# Antibody Fv mutants against an HTH cro/C1-type domain-containing protein

A positively charged arginine stood out among the helical leucines and alanines of the binding site on the target, an HTH cro/C1-type domain-containing protein.

Target sequence: MSERLANSLKDERARLNLTQADLATLVGVSRKTINTVENEVFVPSALLALKLAAALGKPVEAVFRVEYG

Starting Fv: VH: QLQLQESGPGLVKPSETLTLTCTVSGGSISDLYYYWVWIRQPPGKGLEWIGHIWFFGPTKYNPSLKSRVTVSVDTSKNQFSLKLNSVAATDTALYYCAREDQHDGSLHVKIWGQGTLVTVSS VL: QSALTQPASVSGSPGQSITISCTGTSSDIGGYKYVSWYQQHPGKAPELMIYKVSERPSGVSDRFSGSKSGNTASLTISGLQAEDEADYYCSSGRLIYPSVFGGGTKLTVL

The predicted pose of the binder on its target:
């Protein structure tokens, strides 16, 4: 069983009516970066994960979590 | 206890650049969760949002002022600043620095400085 | 002119309730968007009275209440007192778009 970094980015940005491009603008990255993190293609740095959660008004553990399988 | 104090010139000549500085005490300018904002109020008139900075992200500005305004930070002095180019009489106002807090994607101004009057006059 | 419309003035007598309106659009007040309210006494900085449409910060009297319907937010002050005489501003603070204030309402206590 491999560990992965799951996230609630899609649900959280939808709650705020933000597109992937909007969230990218807020944290200073490309839309593609948001898309690959959201779809678990790319594991963000701790800094990026903290910035994403803060931009969404949430603690990091409310947006990202470790899951198995 | 967080406090905000504006400083800068009280009088600026037309066409010159206005620079104001806000000193933050009792908290850190580089806090992840707060936005640092400039708001002004012409004498006898309403409040006008100028722009804000989140230390880790891009600045955001009022479109009517965007071509003339810059907001910046100096972490070594725990300060943020307003630079407004090419001032005119209509830029005469009481200038506030303040802290914005976020709830569910909306911002509100939680803590205000005392304000500093800037007059633009020959 | 402000993007958020407030009446220029309202008045009431001590002990009465008054309501100040703040009307915008679906892009600033409508739907899920939040509104905040500020009180400003002459010569003083504004003070946050209501955020998140209806939430009071610690230390703000429960005589102050907020609500929203459609594109209009309302601040209600019950049990009106002389010290409530001030200017009141609504605001829509937004992550993607620049924030906006209403034009302000002068409350006179008769």
């Amino acid at each position: 069983m491999s560990e992965r970094l799951a996230n609630s980015l899609k649900d959280e940005r939808a709650r705020l009516n933000l597109t992937q491009a909007d969230l990218a603008t807020l944290v200073g990255v490309s839309r593609k970066t948001i898309n690959t993190v959201e779809n678990e293609v790319f594991v963000p740095s701790a800094l990026l994960a903290l910035k994403l959660a803060a931009a969404l008004g949430k603690p990091v553990e409310a947006v990202f979590r470790v899951e198995y399988g | 206890q967080l406090q905000l104090q504006e400083s800068g010139p009280g009088l600026v000549k037309p066409s010159e650049t206005l620079t104001l500085t806000c000193t933050v005490s009792g908290g850190s300018i580089s806090d992840l969760y707060y936005y640092w904002v400039w708001i002004r109020q012409p004498p006898g008139k309403g409040l006008e949002w100028i722009g804000h900075i989140w230390f880790f992200g891009p600045t955001k500005y009022n479109p009517s002022l965007k071509s003339r305004v810059t907001v910046s930070v100096d972490t070594s002095k725990n300060q943020f600043s307003l630079k407004l180019n090419s001032v005119a009489a209509t830029d005469t106002a009481l200038y506030y620095c303040a802290r914005e807090d976020q709830h569910d994607g909306s911002l509100h101004v939680k803590i205000w400085g005392q304000g500093t009057l800037v007059t633009v006059s020959s | 002119q402000s993007a958020l419309t407030q009446p220029a003035s309202v008045s009431g007598s001590p002990g009465q309730s008054i309501t100040i309106s703040c009307t915008g659009t679906s892009s600033d007040i409508g739907g899920y968007k939040y509104v905040s309210w500020y009180q400003q006494h002459p010569g003083k900085a504004p003070e946050l009275m209501i955020y998140k449409v209806s939430e009071r910060p610690s230390g703000v009297s429960d005589r102050f209440s907020g609500s929203k319907s459609g594109n209009t937010a309302s601040l209600t002050i019950s049990g009106l007192q002389a010290e409530d005489e001030a200017d009141y501003y609504c605001s829509s603070g937004r992550l993607i778009y620049p924030s906006v204030f209403g034009g302000g309402t002068k409350l006179t206590v008769l």

Structures and effects on binding were computed, not measured. Antibody residues are labelled heavy or light and numbered sequentially along each chain.

## 1. Heavy Tyr33→Leu, heavy Asp104→Tyr, light Tyr32→Thr

Heavy Tyr33 had rested against target Ala54, heavy Asp104 had formed a salt bridge with target Arg15, and light Tyr32 had contacted target Asn17. The predicted outcome was a large loss of affinity. No reliable complex emerged; losing the charge pair may have contributed.

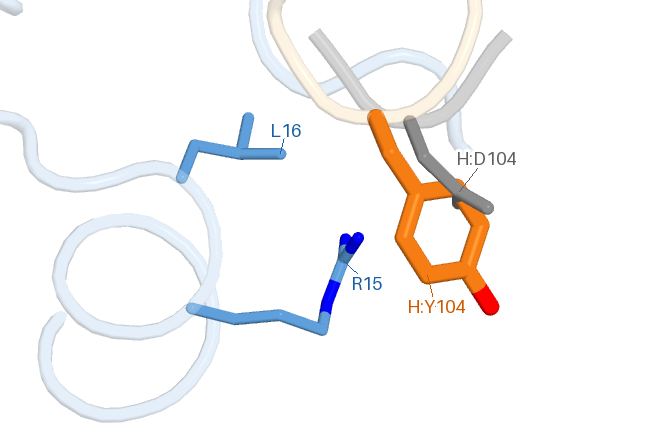
Heavy Asp104→Tyr, with the old side chain gray, the new one orange, and target Arg15 and Leu16 blue. Dashes in these pictures mark polar contacts in a single prediction; a bond that most other predictions lack is treated as absent in the text.

## 2. Light Tyr32→Gly

This mutation removed the ring lying against target Asn17. Modelling suggested about the same binding as the starting design, which was retained. Glycine made no persistent contact, so the ring appeared dispensable.

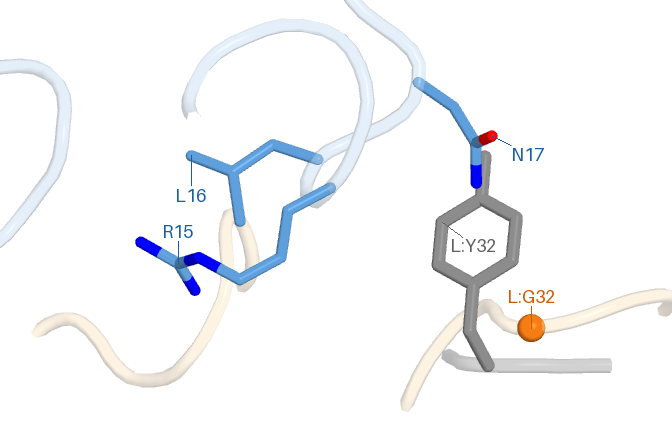
Light Tyr32→Gly beside target Arg15, Leu16 and Asn17.

## 3. Heavy Phe56→Trp

In CDR-H2, heavy Phe56 had met target Lys51 through packing and a backbone hydrogen bond. The mutant was predicted to bind more tightly and became the best design so far. Tryptophan kept both interactions and reached target Leu47, plausibly through its larger ring. Heavy Tyr33 gained a hydrogen bond to the target Lys58 backbone, and heavy Trp54 gained contact with target Ala55.

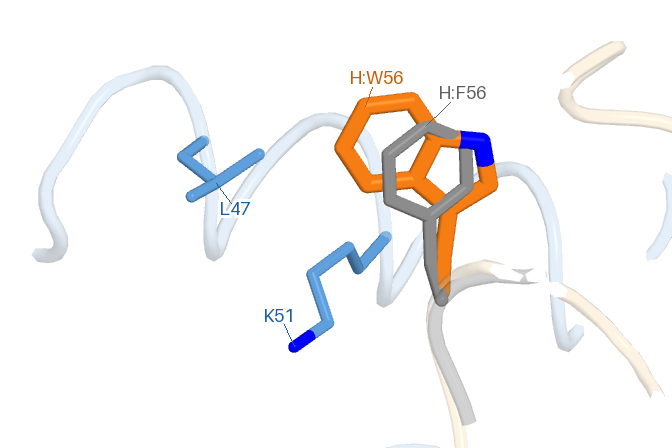
Heavy Phe56→Trp beside target Leu47 and Lys51.

## 4. Heavy Pro58→Met

Heavy Pro58, also in CDR-H2, had lain against target Gly28. The substitution reduced predicted affinity and was dropped. Methionine contacted target Thr25 instead, and heavy Tyr33 lost its new hydrogen bond. Proline's rigidity may have helped to seat the loops.

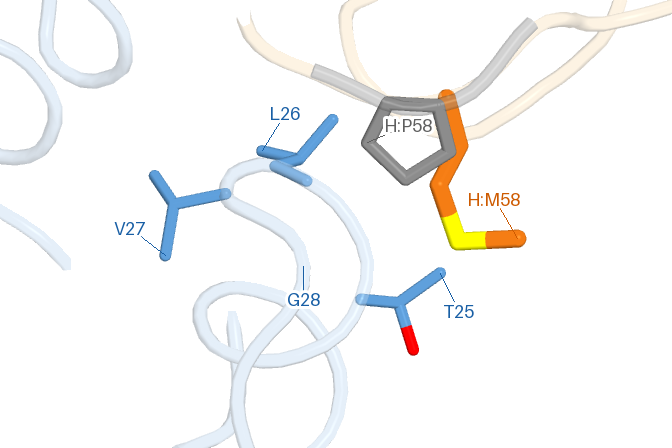
Heavy Pro58→Met beside target Thr25 to Gly28.

## 5. Heavy Trp56→Glu

Heavy Trp56 had covered target Leu47 and Lys51. A large loss of affinity was predicted, and tryptophan stayed. The mutant could not be placed confidently. Although glutamate can pair with lysine, broad nonpolar surface probably mattered more here.

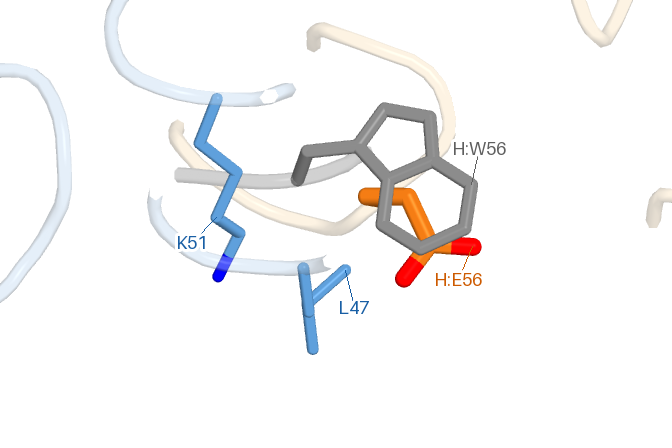
Heavy Trp56→Glu beside target Leu47 and Lys51.

## 6. Heavy Leu32→Arg, heavy Trp56→Tyr, light Leu95→Ala

Heavy Leu32 had touched target Ala54, heavy Trp56 target Leu47 and Lys51, and light Leu95 target Leu26. Modelling suggested much looser binding, and the set was discarded. No dependable arrangement was found, perhaps because three hydrophobic contacts were disturbed together.

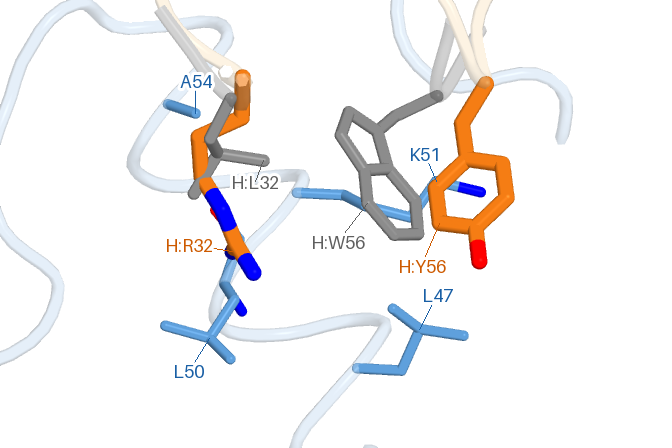
Heavy Trp56→Tyr and heavy Leu32→Arg, laid onto the earlier design's pose, beside target Leu47, Leu50, Lys51 and Ala54.

## 7. Heavy Tyr33→Arg, heavy Gly57→Gln, heavy Asp104→Ser

Heavy Tyr33 had engaged target Ala54 and Lys58, heavy Gly57 had grazed target Leu26, and heavy Asp104 had paired with target Arg15. The mutant was expected to bind far more weakly and was rejected. Its contacts were unresolved, although added net positive charge may have suited this basic patch poorly.

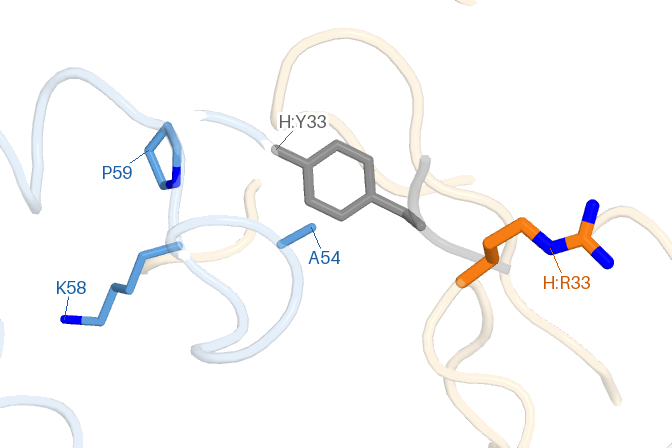
Heavy Tyr33→Arg beside target Ala54, Lys58 and Pro59.

## 8. Heavy Gln102→Asn

In CDR-H3, heavy Gln102 had hydrogen-bonded to the target Ala55 backbone. The substitution enhanced predicted affinity and was carried forward. Asparagine bonded to the backbones of both target Ala54 and Ala55 and lay against target Gly57. Heavy Asp104 lost its salt bridge to target Arg15 but gained backbone hydrogen bonds with that residue and target Gly57. The shorter amide probably let the loop fit closely around the helix end, where backbone carbonyls are typically exposed.

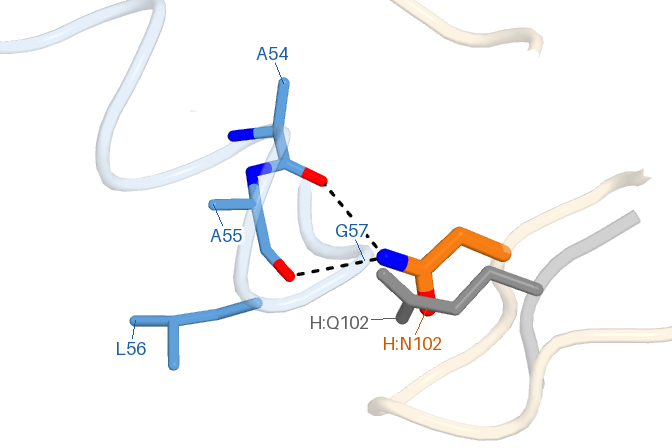
Heavy Gln102→Asn beside target Ala54 to Gly57.

## 9. Heavy Leu32→Gln, heavy Asp104→Asn, light Leu95→His

Heavy Leu32 had contacted target Leu50, Lys51 and Ala54, and light Leu95 target Leu26. Heavy Asp104, besides its backbone bonds, had formed a salt bridge with target Lys58. Predicted affinity fell sharply, and none of the mutations was kept. No trustworthy complex resulted; replacing the leucines with polar residues or neutralizing the aspartate could have been responsible.

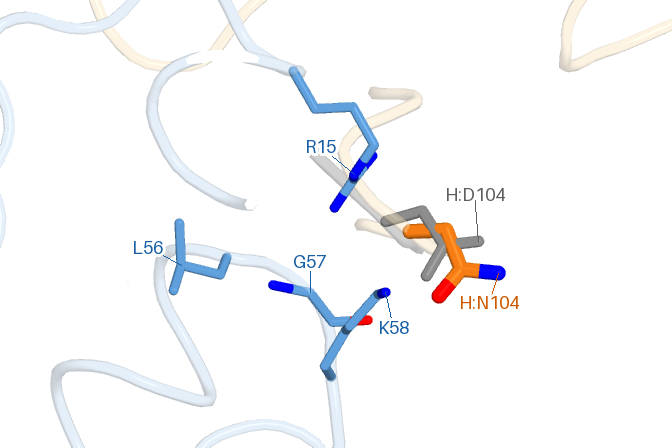
Heavy Asp104→Asn beside target Arg15, Leu56, Gly57 and Lys58.

## 10. Heavy Trp54→Val, heavy Asn102→Ser, heavy Asp104→Trp

Heavy Trp54 had covered target Val27, Ala54 and Ala55, while heavy Asn102 and Asp104 had supplied the polar network at the helix end. Modelling indicated much weaker binding, and the mutant was set aside. Its placement was uncertain, possibly because packing and hydrogen bonding were disrupted at once.

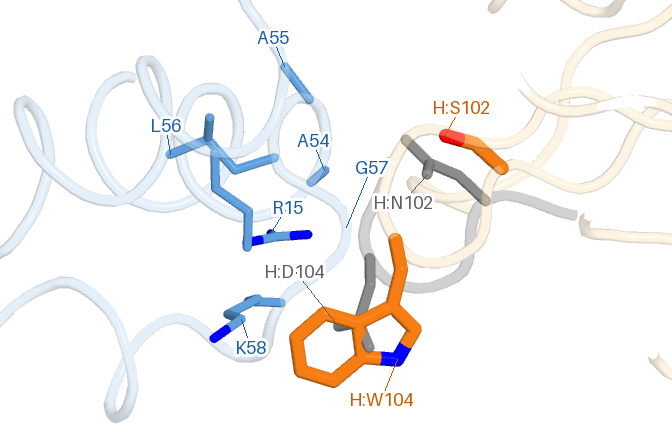
Heavy Asp104→Trp and heavy Asn102→Ser beside target Arg15 and Ala54 to Lys58.

## 11. Heavy Trp54→Phe

Here only the CDR-H2 ring over target Val27, Ala54 and Ala55 changed. Binding was predicted to be looser than in the best design so far, so tryptophan remained. Phenylalanine merely brushed target Leu26. Heavy Tyr33 and Trp56 gained contacts, but heavy Leu32 lost target Lys51 and Ala54. The smaller ring apparently could not span the patch.

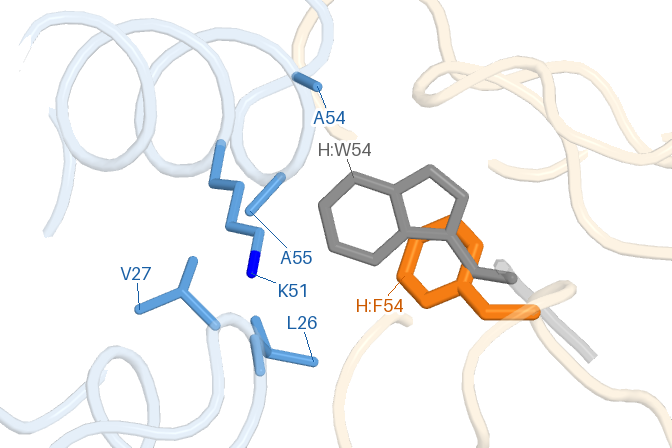
Heavy Trp54→Phe beside target Leu26, Val27, Lys51, Ala54 and Ala55.

## 12. Heavy Trp54→Val, heavy Gly105→Thr, light Leu95→Met

Heavy Trp54 had covered the same patch, heavy Gly105 had shared a backbone hydrogen bond with target Leu56, and light Leu95 had touched target Leu26. The combination reduced computed affinity and was dropped. Valine made no lasting contact, threonine met target Leu16 instead, and methionine retained target Leu26. Heavy Asn102 lost its bond to target Ala55, and light Arg94 approached target Arg15, so lost contacts and charge repulsion may both have contributed.

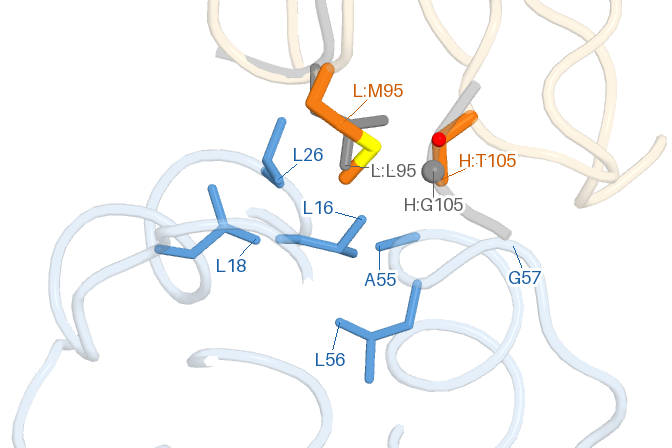
Light Leu95→Met and heavy Gly105→Thr beside target Leu16, Leu18, Leu26 and Leu56.

## 13. Heavy Leu32→Ile, heavy Asn102→Tyr, light Tyr34→Asp

Heavy Leu32 had lain on target Leu50, Lys51 and Ala54. Heavy Asn102 had bonded to the helix end, and light Tyr34 to target Arg15. The prediction was a large loss of affinity, and the set was rejected. No reliable structure showed why, although tyrosine may have been too bulky to replace asparagine.

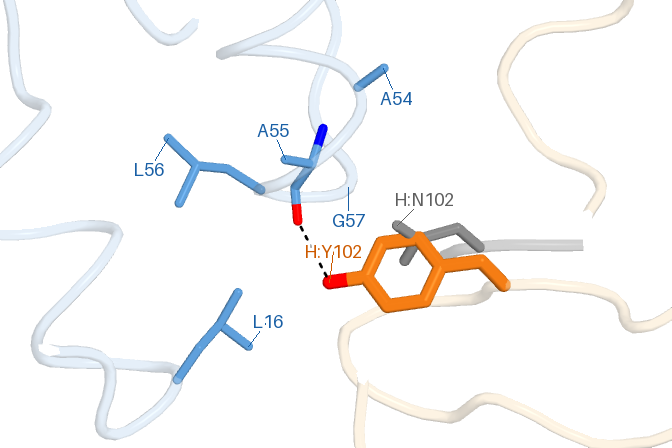
Heavy Asn102→Tyr beside target Leu16 and Ala54 to Gly57.

## 14. Heavy Asn102→Arg

Heavy Asn102 had bonded to the backbones of target Ala54 and Ala55 and touched target Gly57. The modelled complex suggested far looser binding, and asparagine stayed. Arginine kept both bonds, but the antibody shifted: heavy Leu32 lost target Leu50 and Lys51, and heavy Asp104 lost its bond to target Arg15. The long side chain seemingly made its bonds at the expense of other contacts.

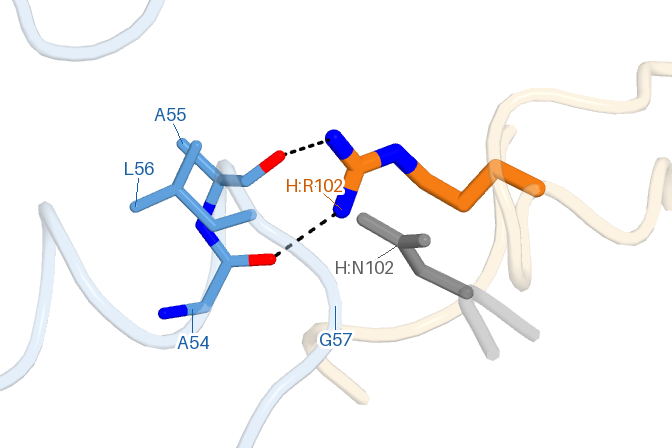
Heavy Asn102→Arg beside target Ala54 to Gly57.

## 15. Heavy Ile29→Val, heavy His103→Gln, light Leu95→Ile

Heavy Ile29 had made no regular contact, heavy His103 had grazed target Gly57, and light Leu95, in CDR-L3, had rested on target Leu26. The mutant was predicted to bind more tightly, and all three mutations were carried forward. Contacts at these positions were unchanged, while target Leu26 gained heavy Trp54 as a partner and lost light Ile96. This neither clearly explained the gain nor singled out one mutation.

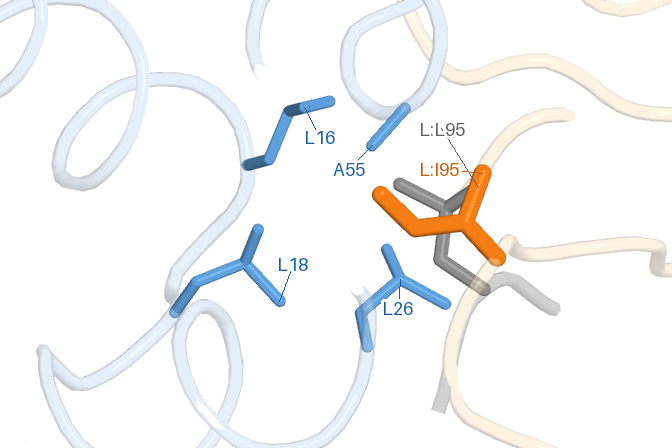
Light Leu95→Ile beside target Leu16, Leu18, Leu26 and Ala55.

## 16. Heavy Leu32→Ile, heavy Trp54→Phe, light Tyr97→Lys

Heavy Leu32 had contacted target Leu50, Lys51 and Ala54, and heavy Trp54 target Leu26, Ala54 and Ala55; light Tyr97 had lacked a stable target partner. The mutations lowered predicted affinity and were discarded. Isoleucine retained only target Ala54, and neither phenylalanine nor lysine held a contact. Reduced packing probably outweighed contacts gained by heavy Trp56 and light Ile96.

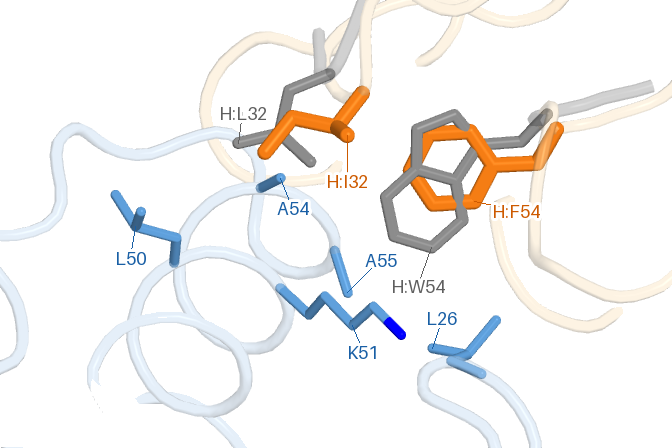
Heavy Leu32→Ile and heavy Trp54→Phe beside target Leu26, Leu50, Lys51, Ala54 and Ala55.

## 17. Heavy Trp54→Phe, heavy Pro58→Val, light Lys33→Asp

Heavy Trp54 had covered target Leu26, Ala54 and Ala55, heavy Pro58 had touched target Leu26, and light Lys33 had made no consistent contact. A large loss of affinity was predicted, and the mutant was dropped. Phenylalanine only skimmed the patch, valine kept target Leu26, and aspartate remained unengaged. Heavy Leu32 lost target Lys51 and Ala54, and light Tyr34 lost its bond to target Arg15, suggesting loosening across both chains.

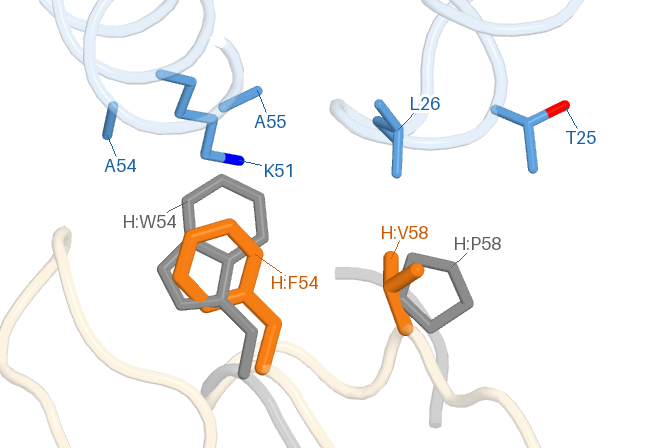
Heavy Trp54→Phe and heavy Pro58→Val beside target Thr25, Leu26, Ala54 and Ala55.

## 18. Heavy Gly105→Lys

Heavy Gly105, in CDR-H3, had bonded backbone to backbone with target Leu56. Modelling suggested much weaker binding, and glycine was retained. No convincing complex emerged; such a close approach probably left little room for a side chain.

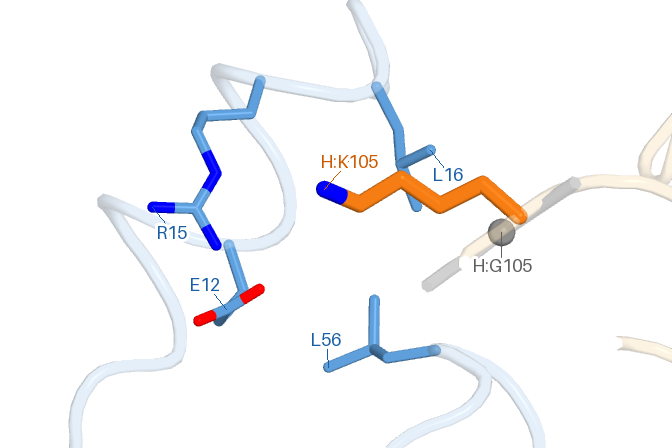
Heavy Gly105→Lys beside target Glu12, Arg15, Leu16 and Leu56.

## Final design and target preferences

Mutant 15 was the best overall, carrying heavy Ile29→Val, Phe56→Trp, Gln102→Asn and His103→Gln, with light Leu95→Ile. It was predicted to bind far better than the starting design, with moderate confidence in its interface.

Final Fv: VH: QLQLQESGPGLVKPSETLTLTCTVSGGSVSDLYYYWVWIRQPPGKGLEWIGHIWFWGPTKYNPSLKSRVTVSVDTSKNQFSLKLNSVAATDTALYYCAREDNQDGSLHVKIWGQGTLVTVSS VL: QSALTQPASVSGSPGQSITISCTGTSSDIGGYKYVSWYQQHPGKAPELMIYKVSERPSGVSDRFSGSKSGNTASLTISGLQAEDEADYYCSSGRIIYPSVFGGGTKLTVL

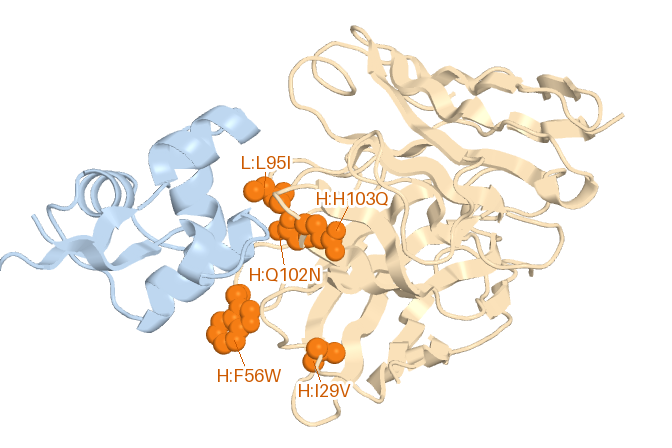
The final complex, with the target pale blue, the binder pale orange, and side chains differing from the start as orange spheres.

The predictions favored hydrophobic packing beside a close polar fit. Heavy Leu32, Tyr33 and Trp54 surrounded target Ala54, while heavy Trp54, heavy Pro58 and light Ile95 met target Leu26. Tryptophan was preferred at heavy 54 and 56, although the latter was not among the final contacts. At the helix end, the predictions favored a short amide at heavy 102 and glycine at heavy 105, both bonding to target backbone. Heavy Asp104 and light Tyr34 engaged the nearby basic residues, though neither was mutated alone.

The predictions argued against smaller side chains at heavy 54, glutamate at heavy 56, methionine at heavy 58, and long, positively charged residues at heavy 102 or 105.